# Exploring a minibinder against a DZANK-type protein

The target is a DZANK-type domain-containing protein from a Thermoprotei archaeon.

Target sequence: MGEDALNYSSNVIAEFLAKLTGVEWTFVSLREEVAGNASQKLLALRPKLVELINNAKSISGEMGGKGVKSISLWMEDGKVLRIALDEGGVIVVKHEFKADSEVARAISTLLSPKVIKCSNCGLDLKLAYNRCTSCLSILPFITDMCPFCGLDLAVKKCPSCNVSVYSDGSRVPLLFKKSYARFRRIEV

Starting minibinder: GEEAKEFRKRFVGNHVFLVSSGDNVDLAVRASVKKGDPDEPYPEKTLSQLKEAFKKALKTPMSPRLRAIVEKILENLDEIEEAVEEEE

Co-folded model of the target and the binder:
Amino acid sequence: MGEDALNYSSNVIAEFLAKLTGVEWTFVSLREEVAGNASQKLLALRPKLVELINNAKSISGEMGGKGVKSISLWMEDGKVLRIALDEGGVIVVKHEFKADSEVARAISTLLSPKVIKCSNCGLDLKLAYNRCTSCLSILPFITDMCPFCGLDLAVKKCPSCNVSVYSDGSRVPLLFKKSYARFRRIEV
Amino acid sequence: GEEAKEFRKRFVGNHVFLVSSGDNVDLAVRASVKKGDPDEPYPEKTLSQLKEAFKKALKTPMSPRLRAIVEKILENLDEIEEAVEEEE
């Protein structure tokens, strides 16, 4: 089902991935948008990338394995080509081997089906909070700390209703402004 | 490779298998760790080595359905290799 389809533009995804340490190039083809700094010749390859992942899913299923959302290919130059498939399209990243765990985690986070809503107005906060307010890096996910500059992002404002919320969408009590700056409230 | 990987299956003969961890799958070629240097880098399986492993797998018995899948994977890997080389 399409519950975890990416809603961000290809440019947002490409910009985020390009900023990860060790990424050489990206090619992001979501819906009808193409972004990244790889050759446009990869657009013609898109159907083959989709076939590759689908065939890997078929083999995995025959072997009793779980689903497949991405694969990695180790290239002759000692780098990794990672190919991720979403309902909206294809994400390809070429990166240094030492970055493999970080890029894989980033891709997994991007493809996460978890929906986080503002507890006050119901806005999907994943779509609403996409830049660090300090270094302006694209953040296509909700986080308590900017992975690029270290800014504390544990509290954010919902752009729809302007209520302060934690990363799980729960409302920050107005009476605890100081505690808010130091740690997340315990309790639900 | 991801350290959380727990699942391994012999896919086609002794040379190729899929390794999965959560939502990720690495296509892998079985490297003989026991015949190499103990400090040999992790089985860095170049695209060429992976393609050769699939070609060897096609020489083993398998169902017509699985054979078609493997042949298609090999074709796709050839096209990916060509496209990536043109990026240089």

Every structure and every shift in binding described here is computed, not measured.

## 1. Lys9 to Val, Glu44 to Met, Leu47 to Phe, Lys72 to Tyr

These changes seem unfavorable to predicted binding, so the starting sequence remains the working design. Tyrosine cannot reproduce Lys72's salt bridge to target Glu51, while binder Glu44 and Leu47 originally meet target Trp74. The variant cannot be placed reliably, leaving the cause open.

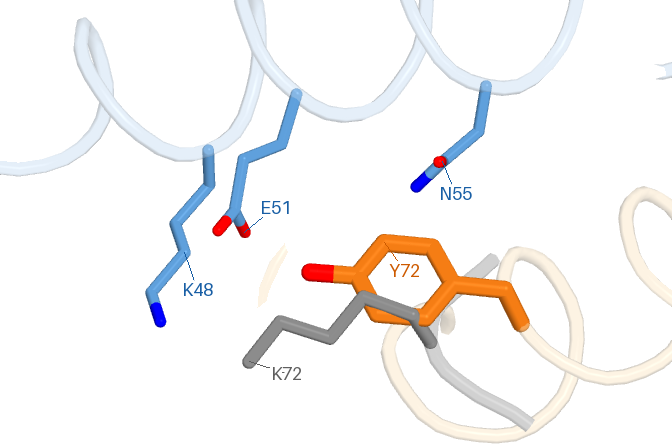
Lys72 to Tyr, overlaid on the earlier pose near target Lys48, Glu51 and Asn55, with the old side chain gray, the new one orange and target residues blue. Here and below, any dashes link polar atoms that lie close in one sampled model; the text goes by what most predictions agree on, which may be fewer bonds.

## 2. Ser20 to Gln, Asn24 to His, Lys45 to Thr, Ile69 to Leu

Against the working design, this variant is predicted to be stronger, and it takes over. Two previously idle binder positions engage as the pose shifts. The longer Gln20 hydrogen-bonds to target Ser60 and the backbone of Lys66 and Gly67. His24 lies along the target's Ser70–Ser72 strand, hydrogen-bonding to both serines and Arg82. Binder Leu69 stays against target Ile59, and Thr45 remains marginal. The new polar network plausibly explains the gain, though no change is isolated.

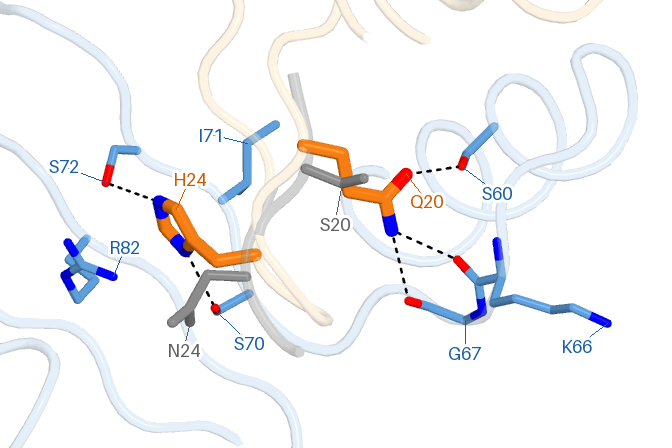
Asn24 to His and Ser20 to Gln, with target Ser60, Lys66, Gly67, Ser70, Ile71, Ser72 and Arg82.

## 3. Leu47 to Ala, Arg65 to Met, Glu86 to Gln

These changes leave a much weaker predicted binder and are dropped. No dependable pose emerges, but the old contacts suggest why. Alanine is short of the bulk that Leu47 sets against target Met75, and the neutral replacements cannot form salt bridges to target Glu62 and Lys41.

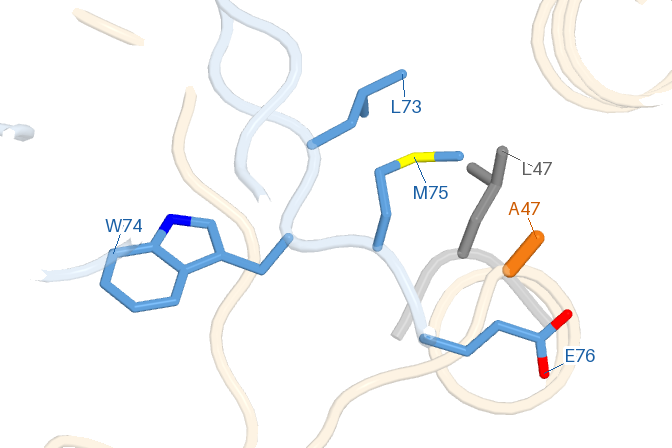
Leu47 to Ala, with target Leu73, Trp74, Met75 and Glu76.

## 4. Lys9 to Gln, Leu47 to Phe, Leu66 to Asp

This variant shows reduced binding in the prediction and is set aside. Binder Phe47 keeps the backbone hydrogen bond to target Trp74 and reaches Leu73 as well as Met75, while Gln9 only grazes target Met63. The likelier problem is binder Asp66, which replaces hydrophobic contact with target Ile59 and Met63 by a negative charge near Glu62.

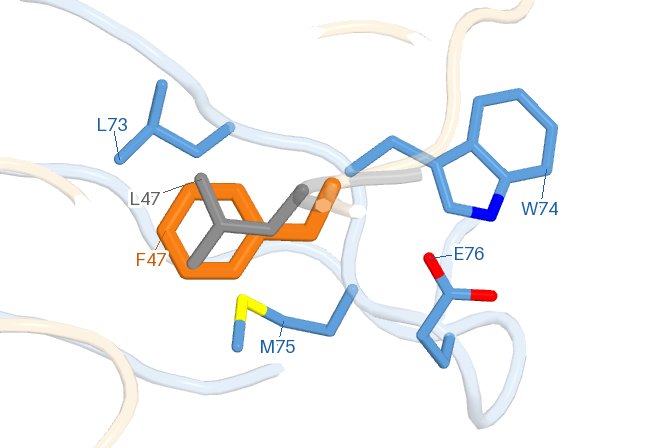
Leu47 to Phe, with target Leu73, Trp74, Met75 and Glu76.

## 5. Lys9 to Trp, Thr45 to Val, Glu87 to Trp

With these changes included, the binder is expected to underperform the working design, which stays. Binder Trp9 finds target Ser60 and Met63, and Val45 remains peripheral. Trp87 meets target Trp25 and Leu42 but gives up the glutamate's hydrogen bonds to Ser39. Binder Leu77 also loses target Leu52, so the added aromatic surface may not repay what it disturbs.

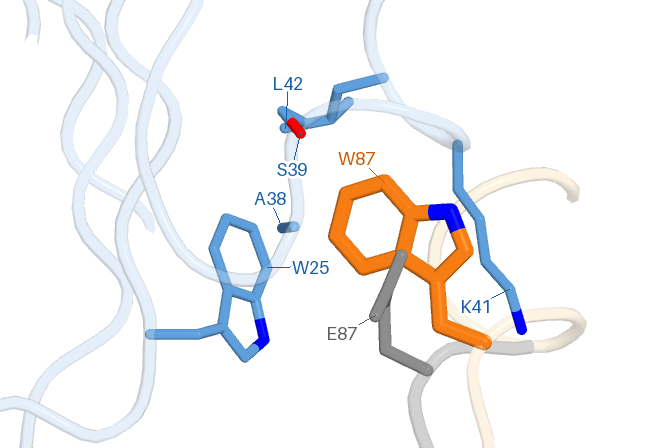
Glu87 to Trp, with target Trp25, Ala38, Ser39, Lys41 and Leu42.

## 6. Glu88 to His

The predicted effect of this change is neutral, and Glu88 is retained. This terminal binder residue forms a salt bridge with target Lys94 but also sits near the acidic Glu24 and Asp77. Histidine gives up attraction and repulsion together, and the two may cancel.

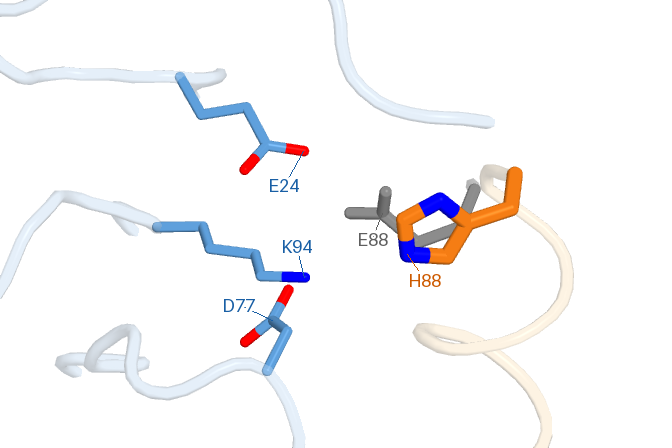
Glu88 to His, with target Glu24, Asp77 and Lys94.

## 7. Arg65 to Asn, Asn76 to Met, Val84 to Met

Placed in the working design, these changes appear unfavorable to predicted binding and are not kept. Binder Asn65 loses the salt bridge to target Glu62, Met76 loses the hydrogen bond to target Asn55, and Met84 moves from target Met75 to Trp25. Binder Leu47's backbone bond to target Trp74 also disappears. Any of these losses could contribute.

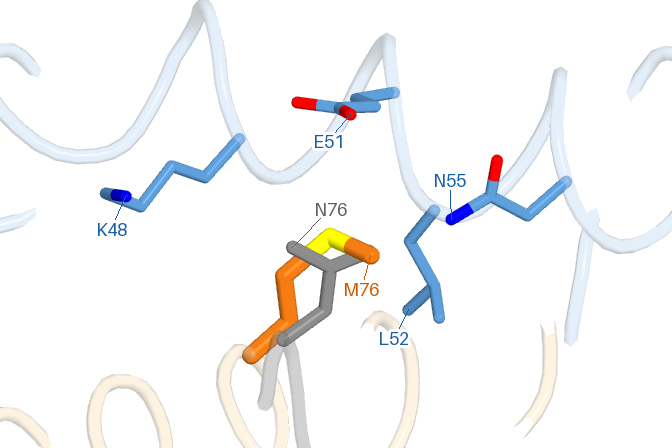
Asn76 to Met, with target Lys48, Glu51, Leu52 and Asn55.

## 8. Glu81 to His

Compared with the working design, this variant is modelled as stronger and replaces it. Glu81, in the binder's third helix, has no stable partner. Histidine rests against target Glu76, which also gains a hydrogen bond from binder Leu47's backbone. This single change earns the credit, probably because it removes a negative charge beside an acidic target loop while adding contact.

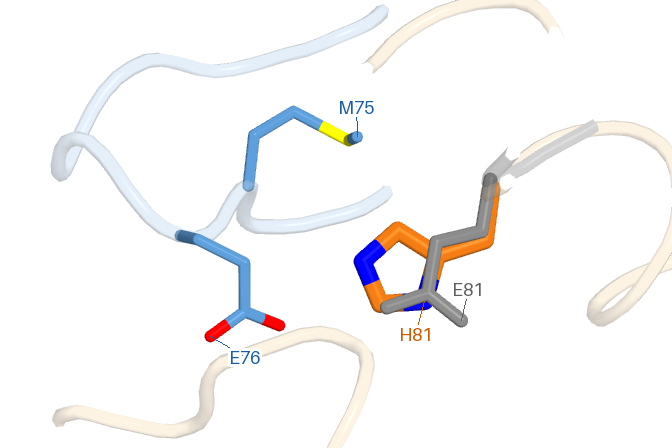
Glu81 to His, with target Met75 and Glu76.

## 9. Ala4 to Asp, Arg10 to Asn, Thr46 to Pro

These changes leave a stronger predicted binder and are carried forward. Binder Asn10 settles against target Met63, which arginine only brushed, and Asp4 makes no lasting contact. Pro46 gives up a hydrogen bond to target Glu76 but stays against it, while binder Glu44 gains contact with target Trp74. Proline may steady this binder loop, though its share is unknown.

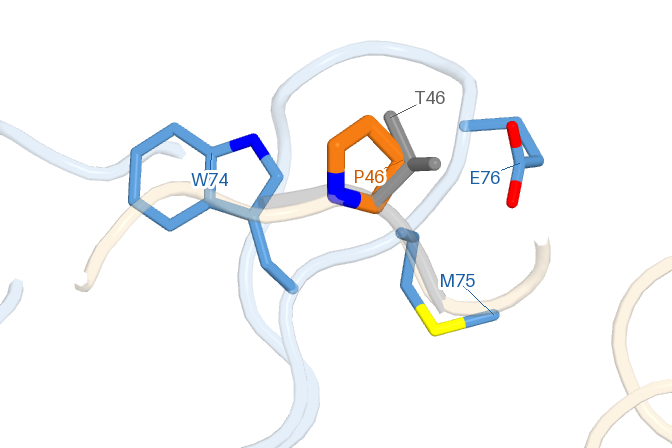
Thr46 to Pro, with target Trp74, Met75 and Glu76.

## 10. Glu44 to Lys, Ser48 to Gly, Asn76 to Gln

This variant shows sharply reduced predicted binding and is discarded. Binder Gln76 preserves the asparagine's contacts, including the hydrogen bond to target Asn55. However, Lys44 leaves target Trp74, and Gly48, flexible and lacking a hydroxyl, loses serine's hydrogen bonds to target Glu76. The pose shifts and binder Gln20 releases target Ser60, suggesting that damage here spreads across the interface.

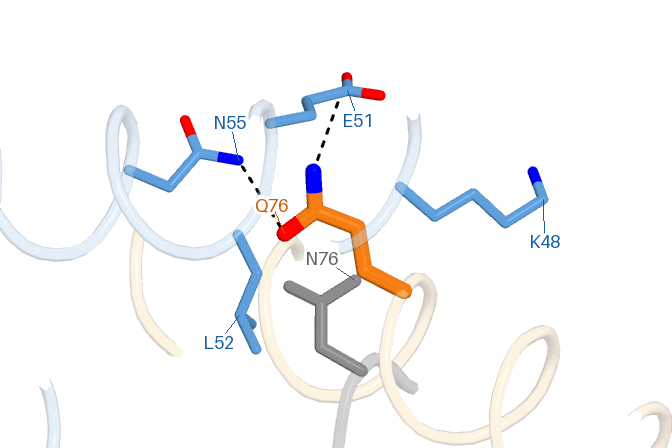
Asn76 to Gln, with target Lys48, Glu51, Leu52 and Asn55.

## 11. Leu18 to His

As long as it carries this change, the binder is predicted to trail the working design, so leucine stays. From the binder's second strand, Leu18 touches target Ala56 and Ile59. The more polar histidine holds neither, and binder Val25 loses target Ile71. This patch apparently prefers a nonpolar partner.

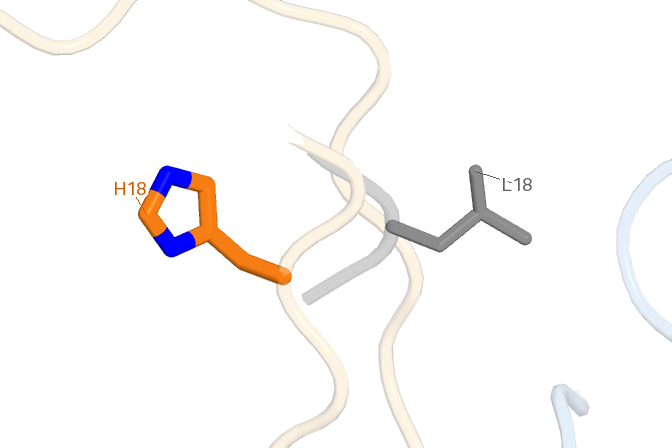
Leu18 to His, with the old binder overlaid on the new pose and no target residue near enough to draw.

## 12. Leu66 to Ile, Glu79 to Ala, Ala83 to Val

The computed effect of these changes is favorable, giving a new working design. All lie in the binder's third helix. Ile66 keeps target Ile59 and adds Glu62, while the larger Val83 reaches target Lys41 and Leu45. Ala79 still touches target Lys48 but forfeits the salt bridge. A closer nonpolar fit may outweigh that loss, helped by binder Asn76 regaining a hydrogen bond to target Glu51.

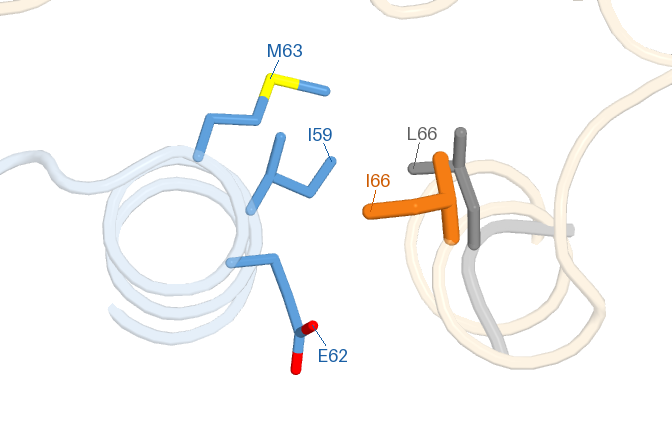
Leu66 to Ile, with target Ile59, Glu62 and Met63.

## 13. Asn10 to Ala, Gln20 to Glu, Glu44 to Lys, Ile80 to Thr

These changes seem highly unfavorable to predicted binding and are rejected. The placement is too uncertain to read new contacts. Threonine puts a smaller, polar group where binder Ile80 meets target Leu45, Leu49 and Leu52, and glutamate lacks Gln20's hydrogen-bond-donating amide. Contacts with target Met63 and Trp74 are also at risk, so blame cannot be assigned.

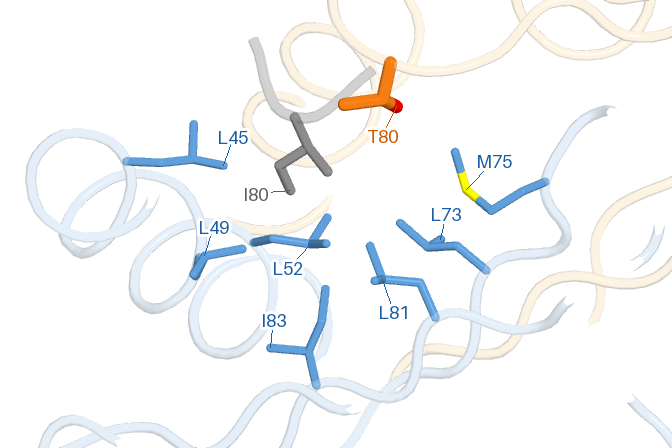
Ile80 to Thr, overlaid on the earlier pose near target Leu45, Leu49, Leu52, Leu73, Met75, Leu81 and Ile83.

## 14. Pro46 to Leu, Asn76 to Asp, Val84 to Asp

Next to the working design, this variant is predicted to be far weaker and is not adopted. It binds in a different modelled pose, with binder Leu46 meeting target Leu81 instead of Glu76. Binder Asp76 retains target Asn55 but loses Glu51 and Leu52, and Asp84 abandons target Met75. Carboxylates probably suit neither an acidic neighbor nor a greasy surface.

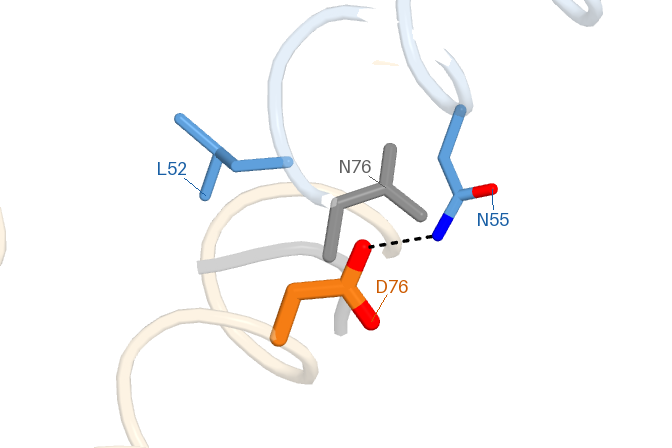
Asn76 to Asp, with the old binder overlaid on the new pose near target Leu52 and Asn55.

## 15. Asn10 to Phe, Val12 to Ile, Glu40 to Phe, Glu44 to Pro

These changes leave an equally good predicted binder, and the working design stands. Binder Phe10 covers target Met63 and Gly65, Ile12 meets target Ile59, Pro44 keeps target Trp74, and Phe40 finds no partner. Binder Arg8 meanwhile loses the target's Met63–Gly65 stretch, perhaps offsetting the gains.

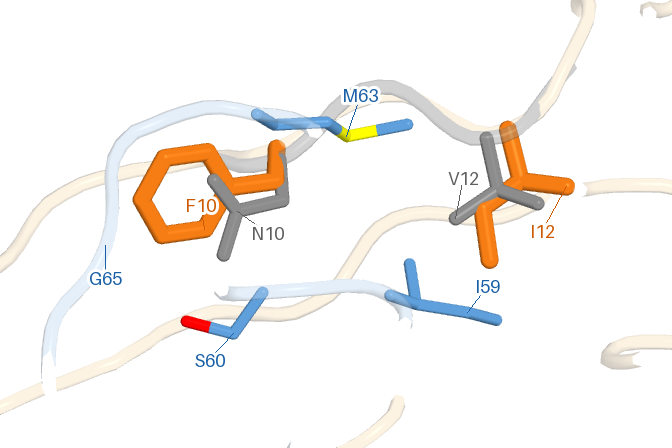
Asn10 to Phe and Val12 to Ile, with target Ile59, Ser60, Met63 and Gly65.

## 16. Val70 to Ala

This variant shows essentially unchanged predicted binding, and valine is kept. Binder Val70 only skims target Ile59, so trimming it presumably costs little, although some contacts elsewhere rearrange.

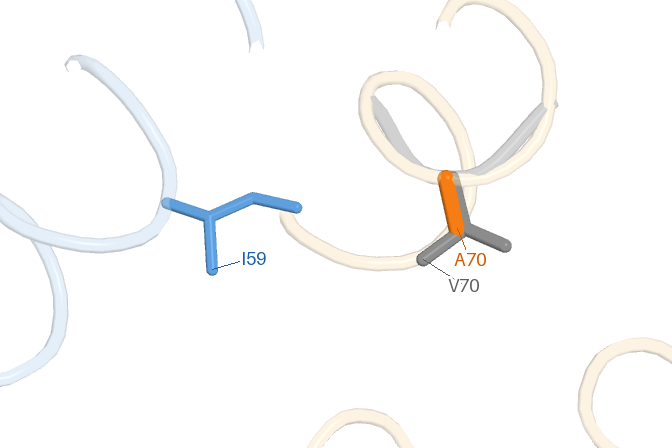
Val70 to Ala, with target Ile59.

## What this target wants

The best design is variant 12, which combines the changes from variants 2, 8, 9 and 12. It has a confidently modelled interface and is predicted to bind far better than the start.

Final sequence: GEEDKEFRKNFVGNHVFLVQSGDHVDLAVRASVKKGDPDEPYPETPLSQLKEAFKKALKTPMSPRIRALVEKILENLDAIHEVVEEEE

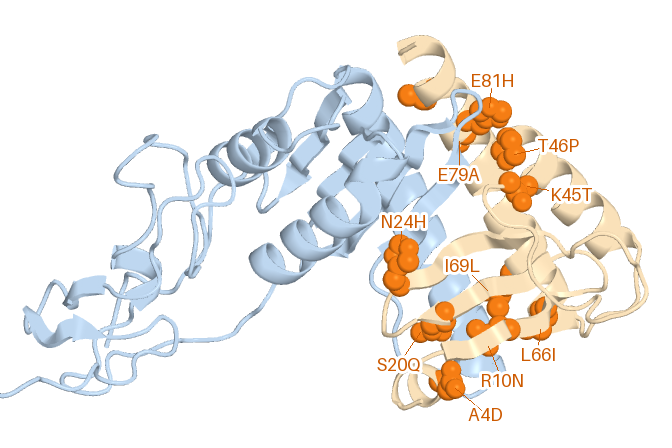
The final complex, with the target pale blue, the binder pale orange and side chains that differ from the start as orange spheres.

The predictions favor nonpolar side chains along the target's helical face: binder Leu18, Ile66 and Leu69 around target Ile59, and binder Ile73, Leu77, Ile80 and Val83 along target Leu52, Leu49 and Leu45. Binder Leu47 and Val84 cover target Met75.

Around that core, they favor well-placed hydrogen bonds. Binder Gln20 reaches target Ser60 and the following loop, His24 engages target Ser70, Ser72 and Arg82, and binder Asp23 and Val25 pair with the target's backbone. Binder Ser48 holds target Glu76, and binder Asn76 bridges target Glu51 and Asn55. The best design also keeps salt bridges from binder Arg65 to target Glu62 and from Glu86 to target Lys41, and histidine is preferred to glutamate at binder position 81.

The models disfavor polar residues in the hydrophobic patches, acids near target Glu51, Glu62 or Glu76, and aromatic bulk that displaces hydrogen bonds. Only positions 18 and 81 give a gain or loss in isolation, so the other preferences are inferred from grouped changes and contacts. Binder positions 70 and 88 tolerate the replacements tried.